The target is the ABC-type transport auxiliary lipoprotein component domain-containing protein from Burkholderiales.

Target sequence: MTTRLCLSLGAALALAACSALPDKPTRPVAYDFGSSVSAVVSAQTVTAQAPIALGDIETAGVSDTAAVSYRLQYSDAQQLRPYAMARWTLPPAQLVRQRVREVLAERRPIVDVDDLLAQQRTEGRRPRLLRLQLEEFSQVFASPGQSEGVLRLRATLVENTPLGDSFVGQRLFAVRQPAASADAAGGVQALAAATDAAAAQIDAWLVQLAPTGMVKP

Starting minibinder sequence: GARVVASRATRNEALRAMGRHAREFERREGESGFGRFRYRRERDRRTGRIRYNVYQYDSPAAFARAAQ

Structure prediction before any mutation:
Amino acid sequence: MTTRLCLSLGAALALAACSALPDKPTRPVAYDFGSSVSAVVSAQTVTAQAPIALGDIETAGVSDTAAVSYRLQYSDAQQLRPYAMARWTLPPAQLVRQRVREVLAERRPIVDVDDLLAQQRTEGRRPRLLRLQLEEFSQVFASPGQSEGVLRLRATLVENTPLGDSFVGQRLFAVRQPAASADAAGGVQALAAATDAAAAQIDAWLVQLAPTGMVKP
Amino acid sequence: GARVVASRATRNEALRAMGRHAREFERREGESGFGRFRYRRERDRRTGRIRYNVYQYDSPAAFARAAQ
């Protein structure tokens, strides 16, 4: 009976080996901010504010990659870590720029700095230049089950004048949004929400800085 | 009326320097940096190279006079 039992175990192991074929190589899940929930902006609604030229977003070190980054504030507060199985579809600065552009365009024309129109005068002057610097863009865990998307975005508004470009204003936009889950998907959701909130705050700030003669009743 | 607070080889470096100086000014003085800072593209007379020089003006009046 021992020989029959050994043969039966061998056959069972062989069948299990066939059914245990390795899965296809996995690739990280690719994330973006999703489709914007825009109010439809028609040409007739874009006349309230002067055009703004939007530059590329600068970064402070680590965001030239597509890594989705997180930080364990409760243990290794100085360590920025990448999720192994999650990535952005584009570097974060590019995704942030795209979303900010979409939000700001609801109230005024947005011109790319490298566009020929950005270098031409509009009604006798060039658009003001908005420069953005992304200083923080990560999911921060206060505990293993609690985290936020943290964004810090520094905006500088510059005006073209006959003597050159002059400083108009600068402000840091620091936004935290709760993550719905303690994983990359929660971090992505929270960072997308933080970007939307920051873009809305930049929009309001630009309204506050608008030249007096540019605001219509 | 004005002093050069930074000199850079590129426009983007000068814009960054102007932003840093304006932020420090606003923190120190509690006043807006508007009407206090400008950069200009200038040729260095000693080297012949193009520089982007960041100026800080003593007052908004000095800033406006420099435009005349």

All structures and binding outcomes here are computed predictions, not laboratory measurements.

## Step 1

Problem: Do M18R, F37L and R40V disrupt the binder's association with the target?

Solution: Yes, predicted association is disrupted. In the starting binder, M18 on the first helix rests against target V158 and F167, while F37 and R40 on the second strand hydrogen-bond to the backbone of target F167 and L163, respectively. The variant cannot be placed reliably. A charge may suit the nonpolar patch poorly, but no change is isolated. The starting design remains the current lead.

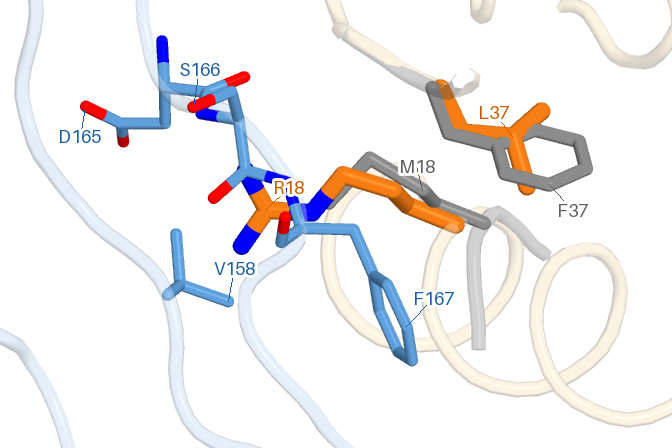
M18R and F37L, overlaid on the earlier complex near target V158 and F167, with old side chains gray, new ones orange and target residues blue. Dashes in these pictures mark polar contacts in a single prediction; the text counts only contacts that most of the models share.

## Step 2

Problem: Would R11I, A22Y and G33I help or hurt the interaction?

Solution: Hurt, according to the prediction. In the current lead, helix residue R11 forms a salt bridge with target D165, A22 lies against target F167, and loop residue G33 grazes that same residue. No dependable complex emerges for the variant; lost charge pairing or crowding could be responsible.

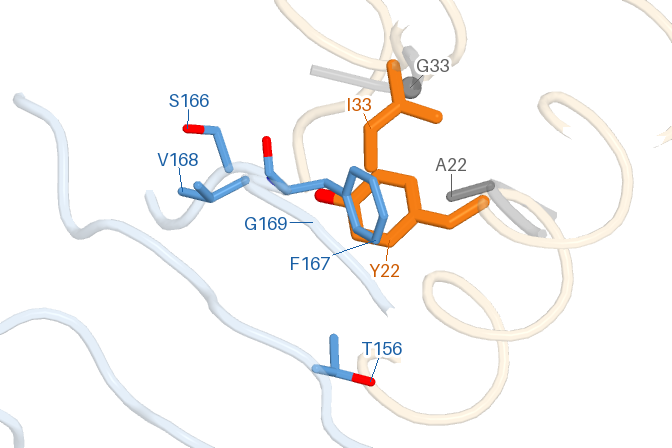
A22Y and G33I, overlaid on the earlier complex near target F167 and V168.

## Step 3

Problem: Does F63K reduce the binder's affinity for the target?

Solution: Yes, predicted affinity decreases. F63, on the binder's second helix, sits against target S166, and with lysine there the binder's placement becomes uncertain. A flexible, charged chain probably cannot replace the ring's broad surface.

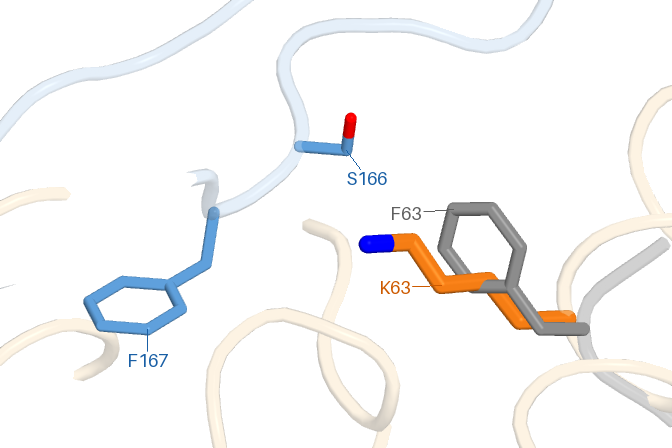
F63K, overlaid on the earlier complex near target S166 and F167.

## Step 4

Problem: Is the variant with M18F, G33V and F34D worth pursuing for binding?

Solution: No, it is predicted to bind worse. Binder positions 18 and 33 both grow beside target F167, while loop residue F34 trades the ring that covers target V168 for a negative charge. Any of these could matter, and the modelled complex is too uncertain to distinguish them.

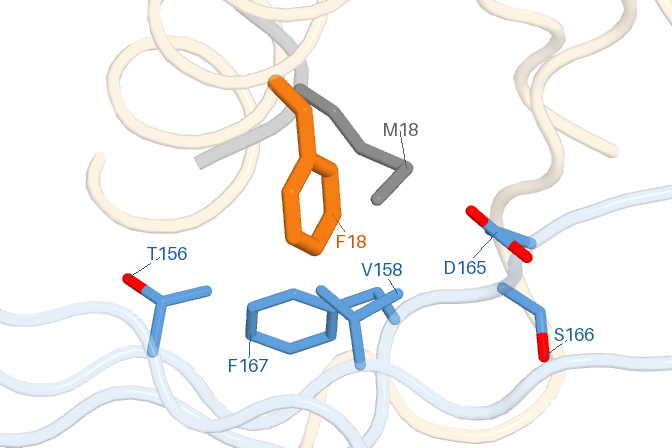
M18F, overlaid on the earlier complex near target V158 and F167.

## Step 5

Problem: Are R16H and G33V likely to hurt the interaction?

Solution: Yes, they are expected to hurt it. Binder R16 reaches from the first helix to form a salt bridge with target E58, which the shorter, mostly neutral histidine is unlikely to keep. The variant has no trustworthy placement, however, and valine in the loop may also contribute.

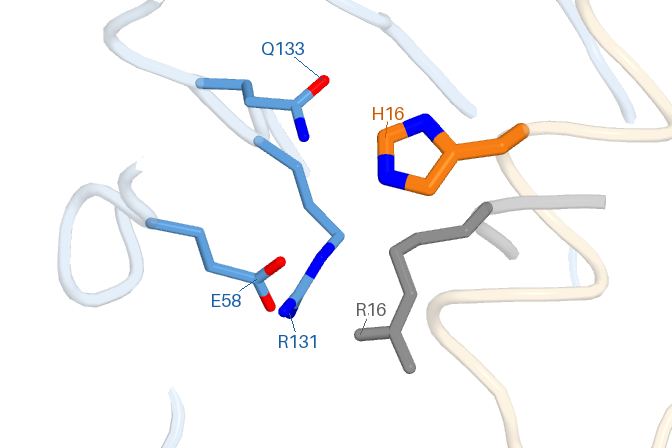
R16H with target E58, R131 and Q133.

## Step 6

Problem: Would swapping the current lead for the L15D variant improve binding?

Solution: No, it is predicted to be a lateral move. On the binder's first helix, L15 leans on target R131 and V158. Aspartate gives up V158 but forms a salt bridge with R131. Elsewhere, binder N12 gains a hydrogen bond to target E58, while binder R16, R23 and E26 lose some packing. Gains and losses plausibly cancel, and the change is not kept.

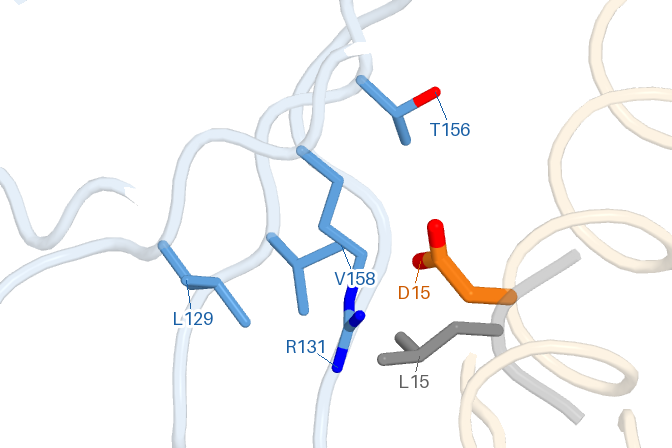
L15D with target L129, R131 and V158.

## Step 7

Problem: Do L15Q, G33W and R40M disrupt association with the target?

Solution: Yes, modelled association is disrupted. The binder now offers a polar group to target V158, carries a large ring near target F167, and lacks the arginine that bonds to the backbone of target L163. Without a reliable structure, these effects cannot be separated.

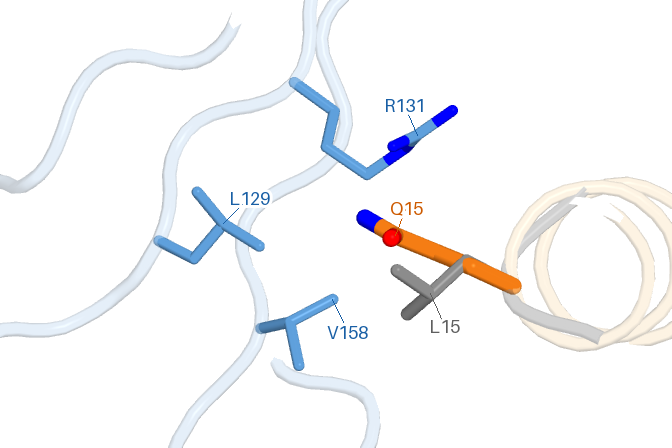
L15Q, overlaid on the earlier complex near target R131 and V158.

## Step 8

Problem: Would A22E, F37L and A66R help or hurt the interaction?

Solution: They are predicted to hurt. Binder A22 and F37 both meet target F167, while A66 on the second helix only brushes target L163. The variant finds no convincing fit. Glutamate beside a nonpolar ring is one possible cause, though it is not tested alone.

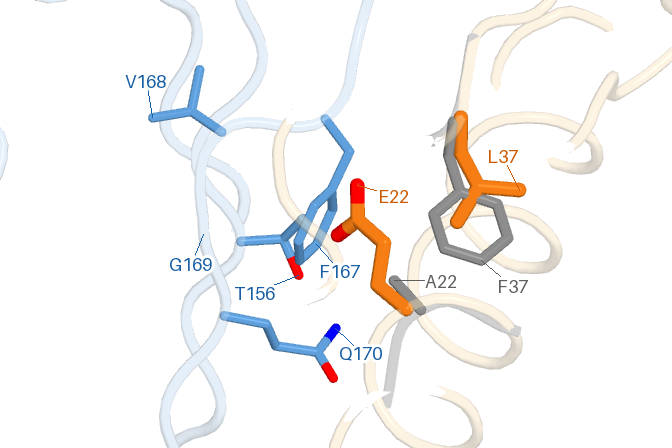
A22E and F37L, overlaid on the earlier complex near target F167 and Q170.

## Step 9

Problem: Does G33A reduce the binder's affinity for the target?

Solution: No, predicted affinity increases greatly. Where glycine in the binder's loop hardly reaches target F167, alanine settles against it. The methyl group probably fills a small gap and may also stiffen the loop. Binder R23 gains packing with target Q170 and binder R38 a hydrogen bond to target S166, although binder R16 and E26 lose some packing. The G33A variant becomes the current lead.

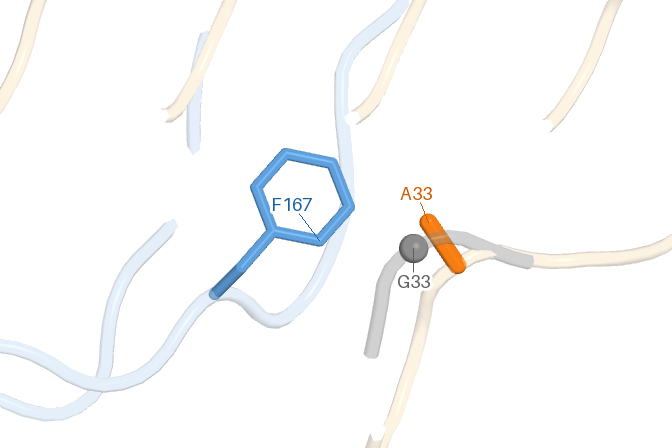
G33A with target F167.

## Step 10

Problem: Is the variant with R23L and R41M worth pursuing for binding?

Solution: No, its predicted binding is far worse. On the binder's first helix, R23 lies against target R154, despite their like charges, and hydrogen-bonds to target Q170. Leucine scarcely reaches either. On the binder's strand, R41M loses a backbone hydrogen bond with target L163. Either loss could underlie the drop.

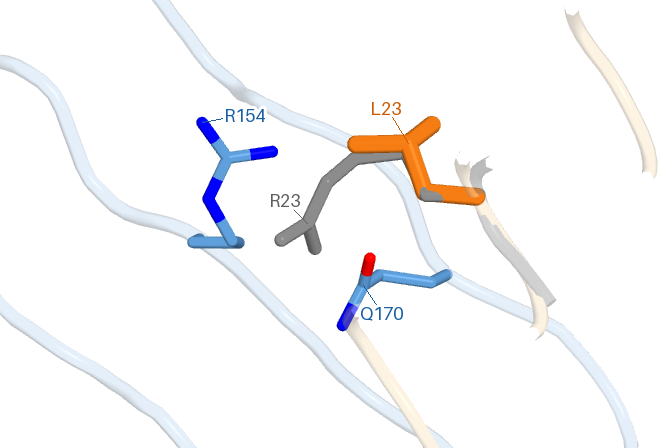
R23L with target R154 and Q170.

## Step 11

Problem: Are F34V and G35E likely to hurt the interaction?

Solution: Yes, the predicted harm is large. In the binder's loop, F34 covers target V168, which the smaller valine only skims. Binder position 35 stays at the fringe of target F167 as either residue. Lost nonpolar contact is a plausible cause, but replacing glycine may also strain the loop.

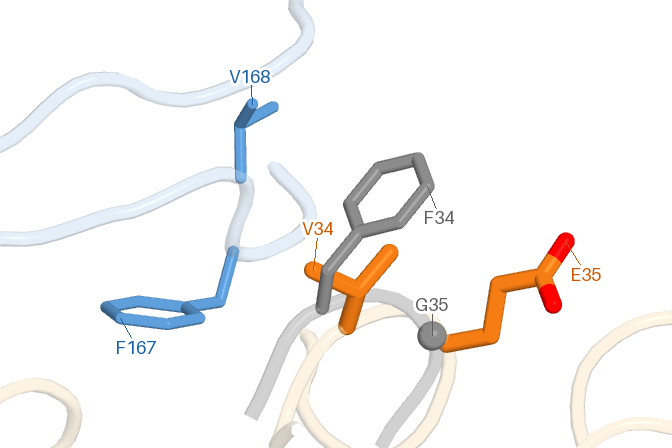
F34V and G35E with target F167 and V168.

## Step 12

Problem: Would swapping the current lead for the variant with G35E and F63Y improve binding?

Solution: No, the prediction is a setback. Binder Y63 keeps the ring's contact with target S166 and adds a hydrogen bond to it, while binder E35 remains marginal to target F167. These contacts do not explain the decline.

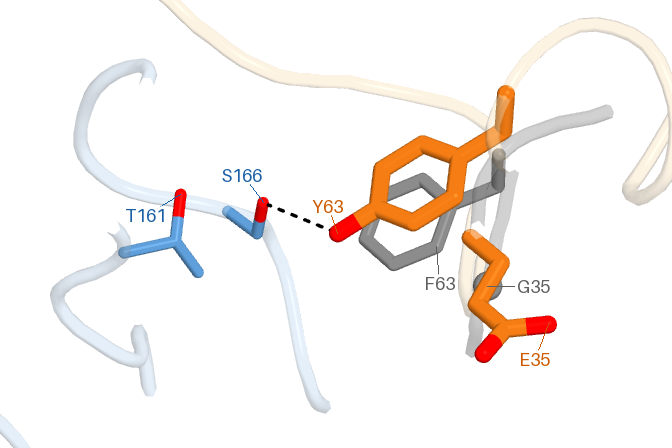
F63Y and G35E with target T161 and S166.

## Step 13

Problem: Does G35I disrupt association with the target?

Solution: Yes, predicted association is severely disrupted. Binder G35 makes little contact with target F167, yet isoleucine leaves the binder without a reliable placement. The loop may need a backbone shape that glycine adopts easily, which would also fit the declines in both G35E variants.

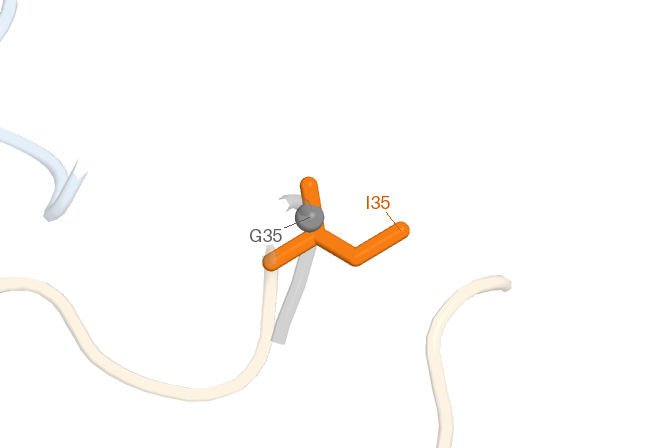
G35I, with no target residue near enough to be drawn.

## Step 14

Problem: Would R11Y help or hurt the interaction?

Solution: Hurt, and by a wide predicted margin. The binder's first helix exchanges a salt bridge with target D165 for ring contact with target L129. Binder M18 and R40 gain some packing, while binder R38 loses its hydrogen bond to target S166. The lost bonds or the ring's bulk may be costly; the contacts do not settle which.

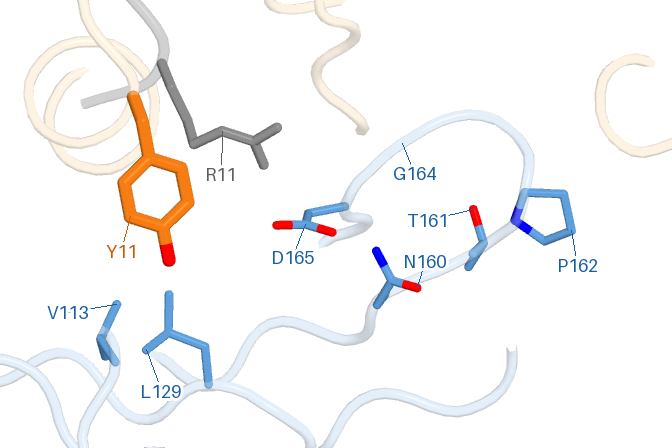
R11Y with target L129 and D165.

## Step 15

Problem: Do R11P, N12D and Y39N reduce the binder's affinity for the target?

Solution: No, computed affinity increases. Binder P11 gives up the salt bridge with target D165, but its neighbor D12 forms one with target R131. On the binder's strand, N39 loses tyrosine's packing against target G164 and D165 while keeping the backbone pairing with D165. Binder M18 and R38 gain contact with target V158 and L163, respectively. No single change can take the credit, and all three join G33A in the current lead.

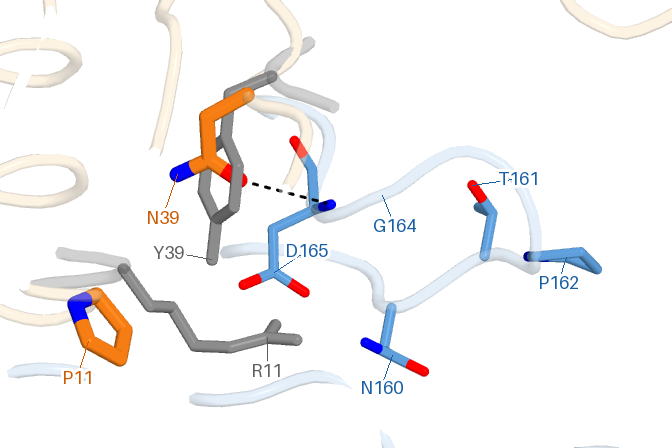
Y39N and R11P with target G164 and D165.

## Step 16

Problem: Is the variant with N39D and F63I worth pursuing for binding?

Solution: No, it is expected to bind far worse. Binder D39 retains the backbone pairing but puts a negative charge beside target D165, and binder I63 barely reaches target S166. Repulsion and lost packing may both contribute.

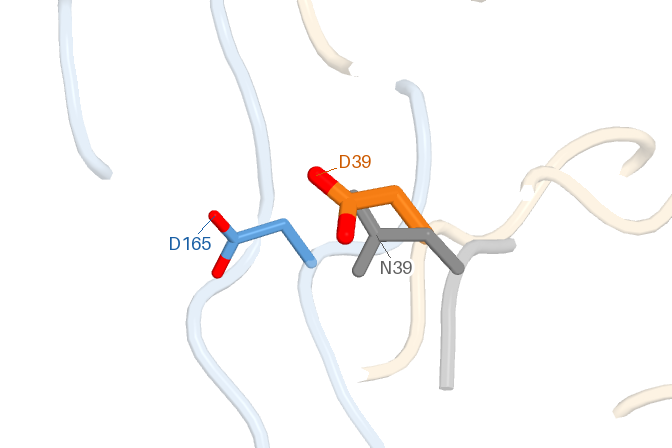
N39D with target D165.

## Step 17

Problem: Are R38E and F63S likely to hurt the interaction?

Solution: Yes, the modelled interaction weakens. On the binder's strand, E38 keeps arginine's contacts with target L163 and S166 and adds hydrogen bonds to target T161 and G164. However, binder S63 loses touch with target S166, and binder M18 with target V158. The lost packing may outweigh the new bonds.

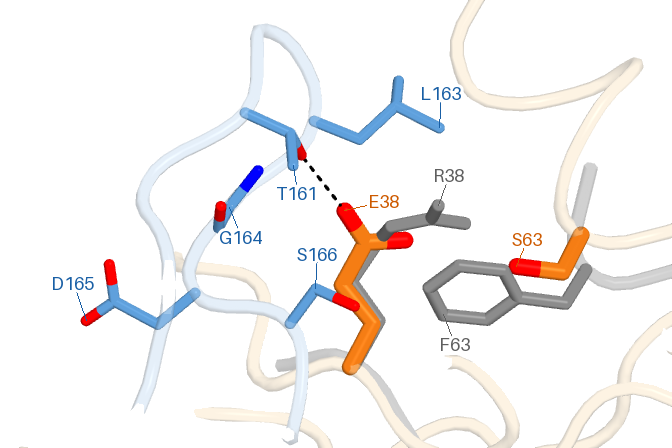
R38E and F63S with target T161, L163, G164 and S166.

## Step 18

Problem: Would swapping the current lead for the variant with D12N and N39V improve binding?

Solution: Yes, an improvement is predicted. Restoring binder N12 removes the salt bridge with target R131, and binder V39 keeps only the backbone pairing with target D165, so the contacts do not explain the gain. Valine's preference for strands may steady that pairing, but its effect is not isolated. Both changes are kept.

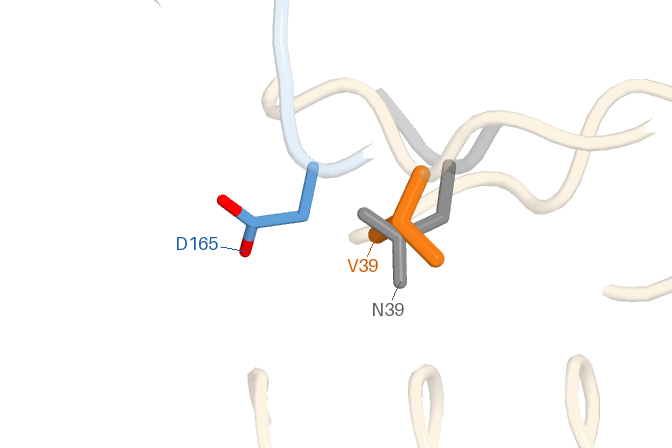
N39V with target D165.

## What the target favors

The best design overall comes from step 18 and differs from the start by R11P, G33A and Y39V. Its predicted binding is far better, and its interface is modelled with confidence.

Final sequence: GARVVASRATPNEALRAMGRHAREFERREGESAFGRFRVRRERDRRTGRIRYNVYQYDSPAAFARAAQ

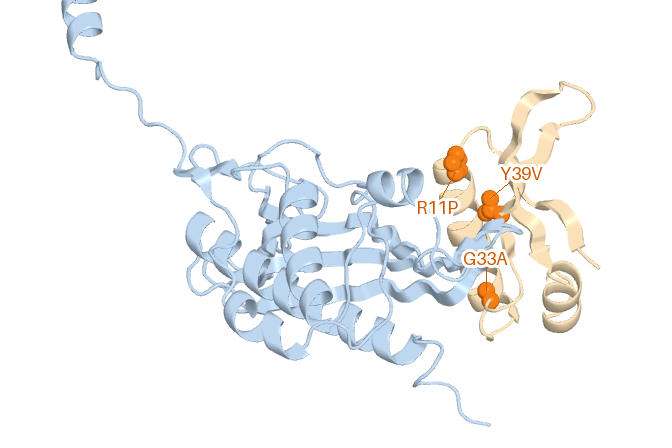
The final complex, with the target pale blue, the binder pale orange and side chains that differ from the start as orange spheres.

The predictions favor a binder that pairs a strand with the target's backbone: binder F37 with target F167 and binder V39 with target D165, supported by binder R40 bonding to target L163. Binder position 39 appears to suit an uncharged residue.

Around target V158, F167 and V168, they favor nonpolar side chains of fitting size: binder L15, M18 and F34, with small alanines at 22 and 33. G33A is the only gain traced to a single change, and every variant with a larger residue there fares worse, though always alongside other changes. The predictions also favor binder F63 against target S166, glycine at binder position 35, and binder R16 and R23 reaching target E58 and Q170, respectively.

On the binder, single changes argue against tyrosine at 11, isoleucine at 35 and lysine at 63. Combined changes suggest, less firmly, avoiding bulk or charge beside target F167, a smaller side chain over target V168, and aspartate next to target D165. Extra hydrogen bonds or salt bridges do not by themselves ensure better predicted binding.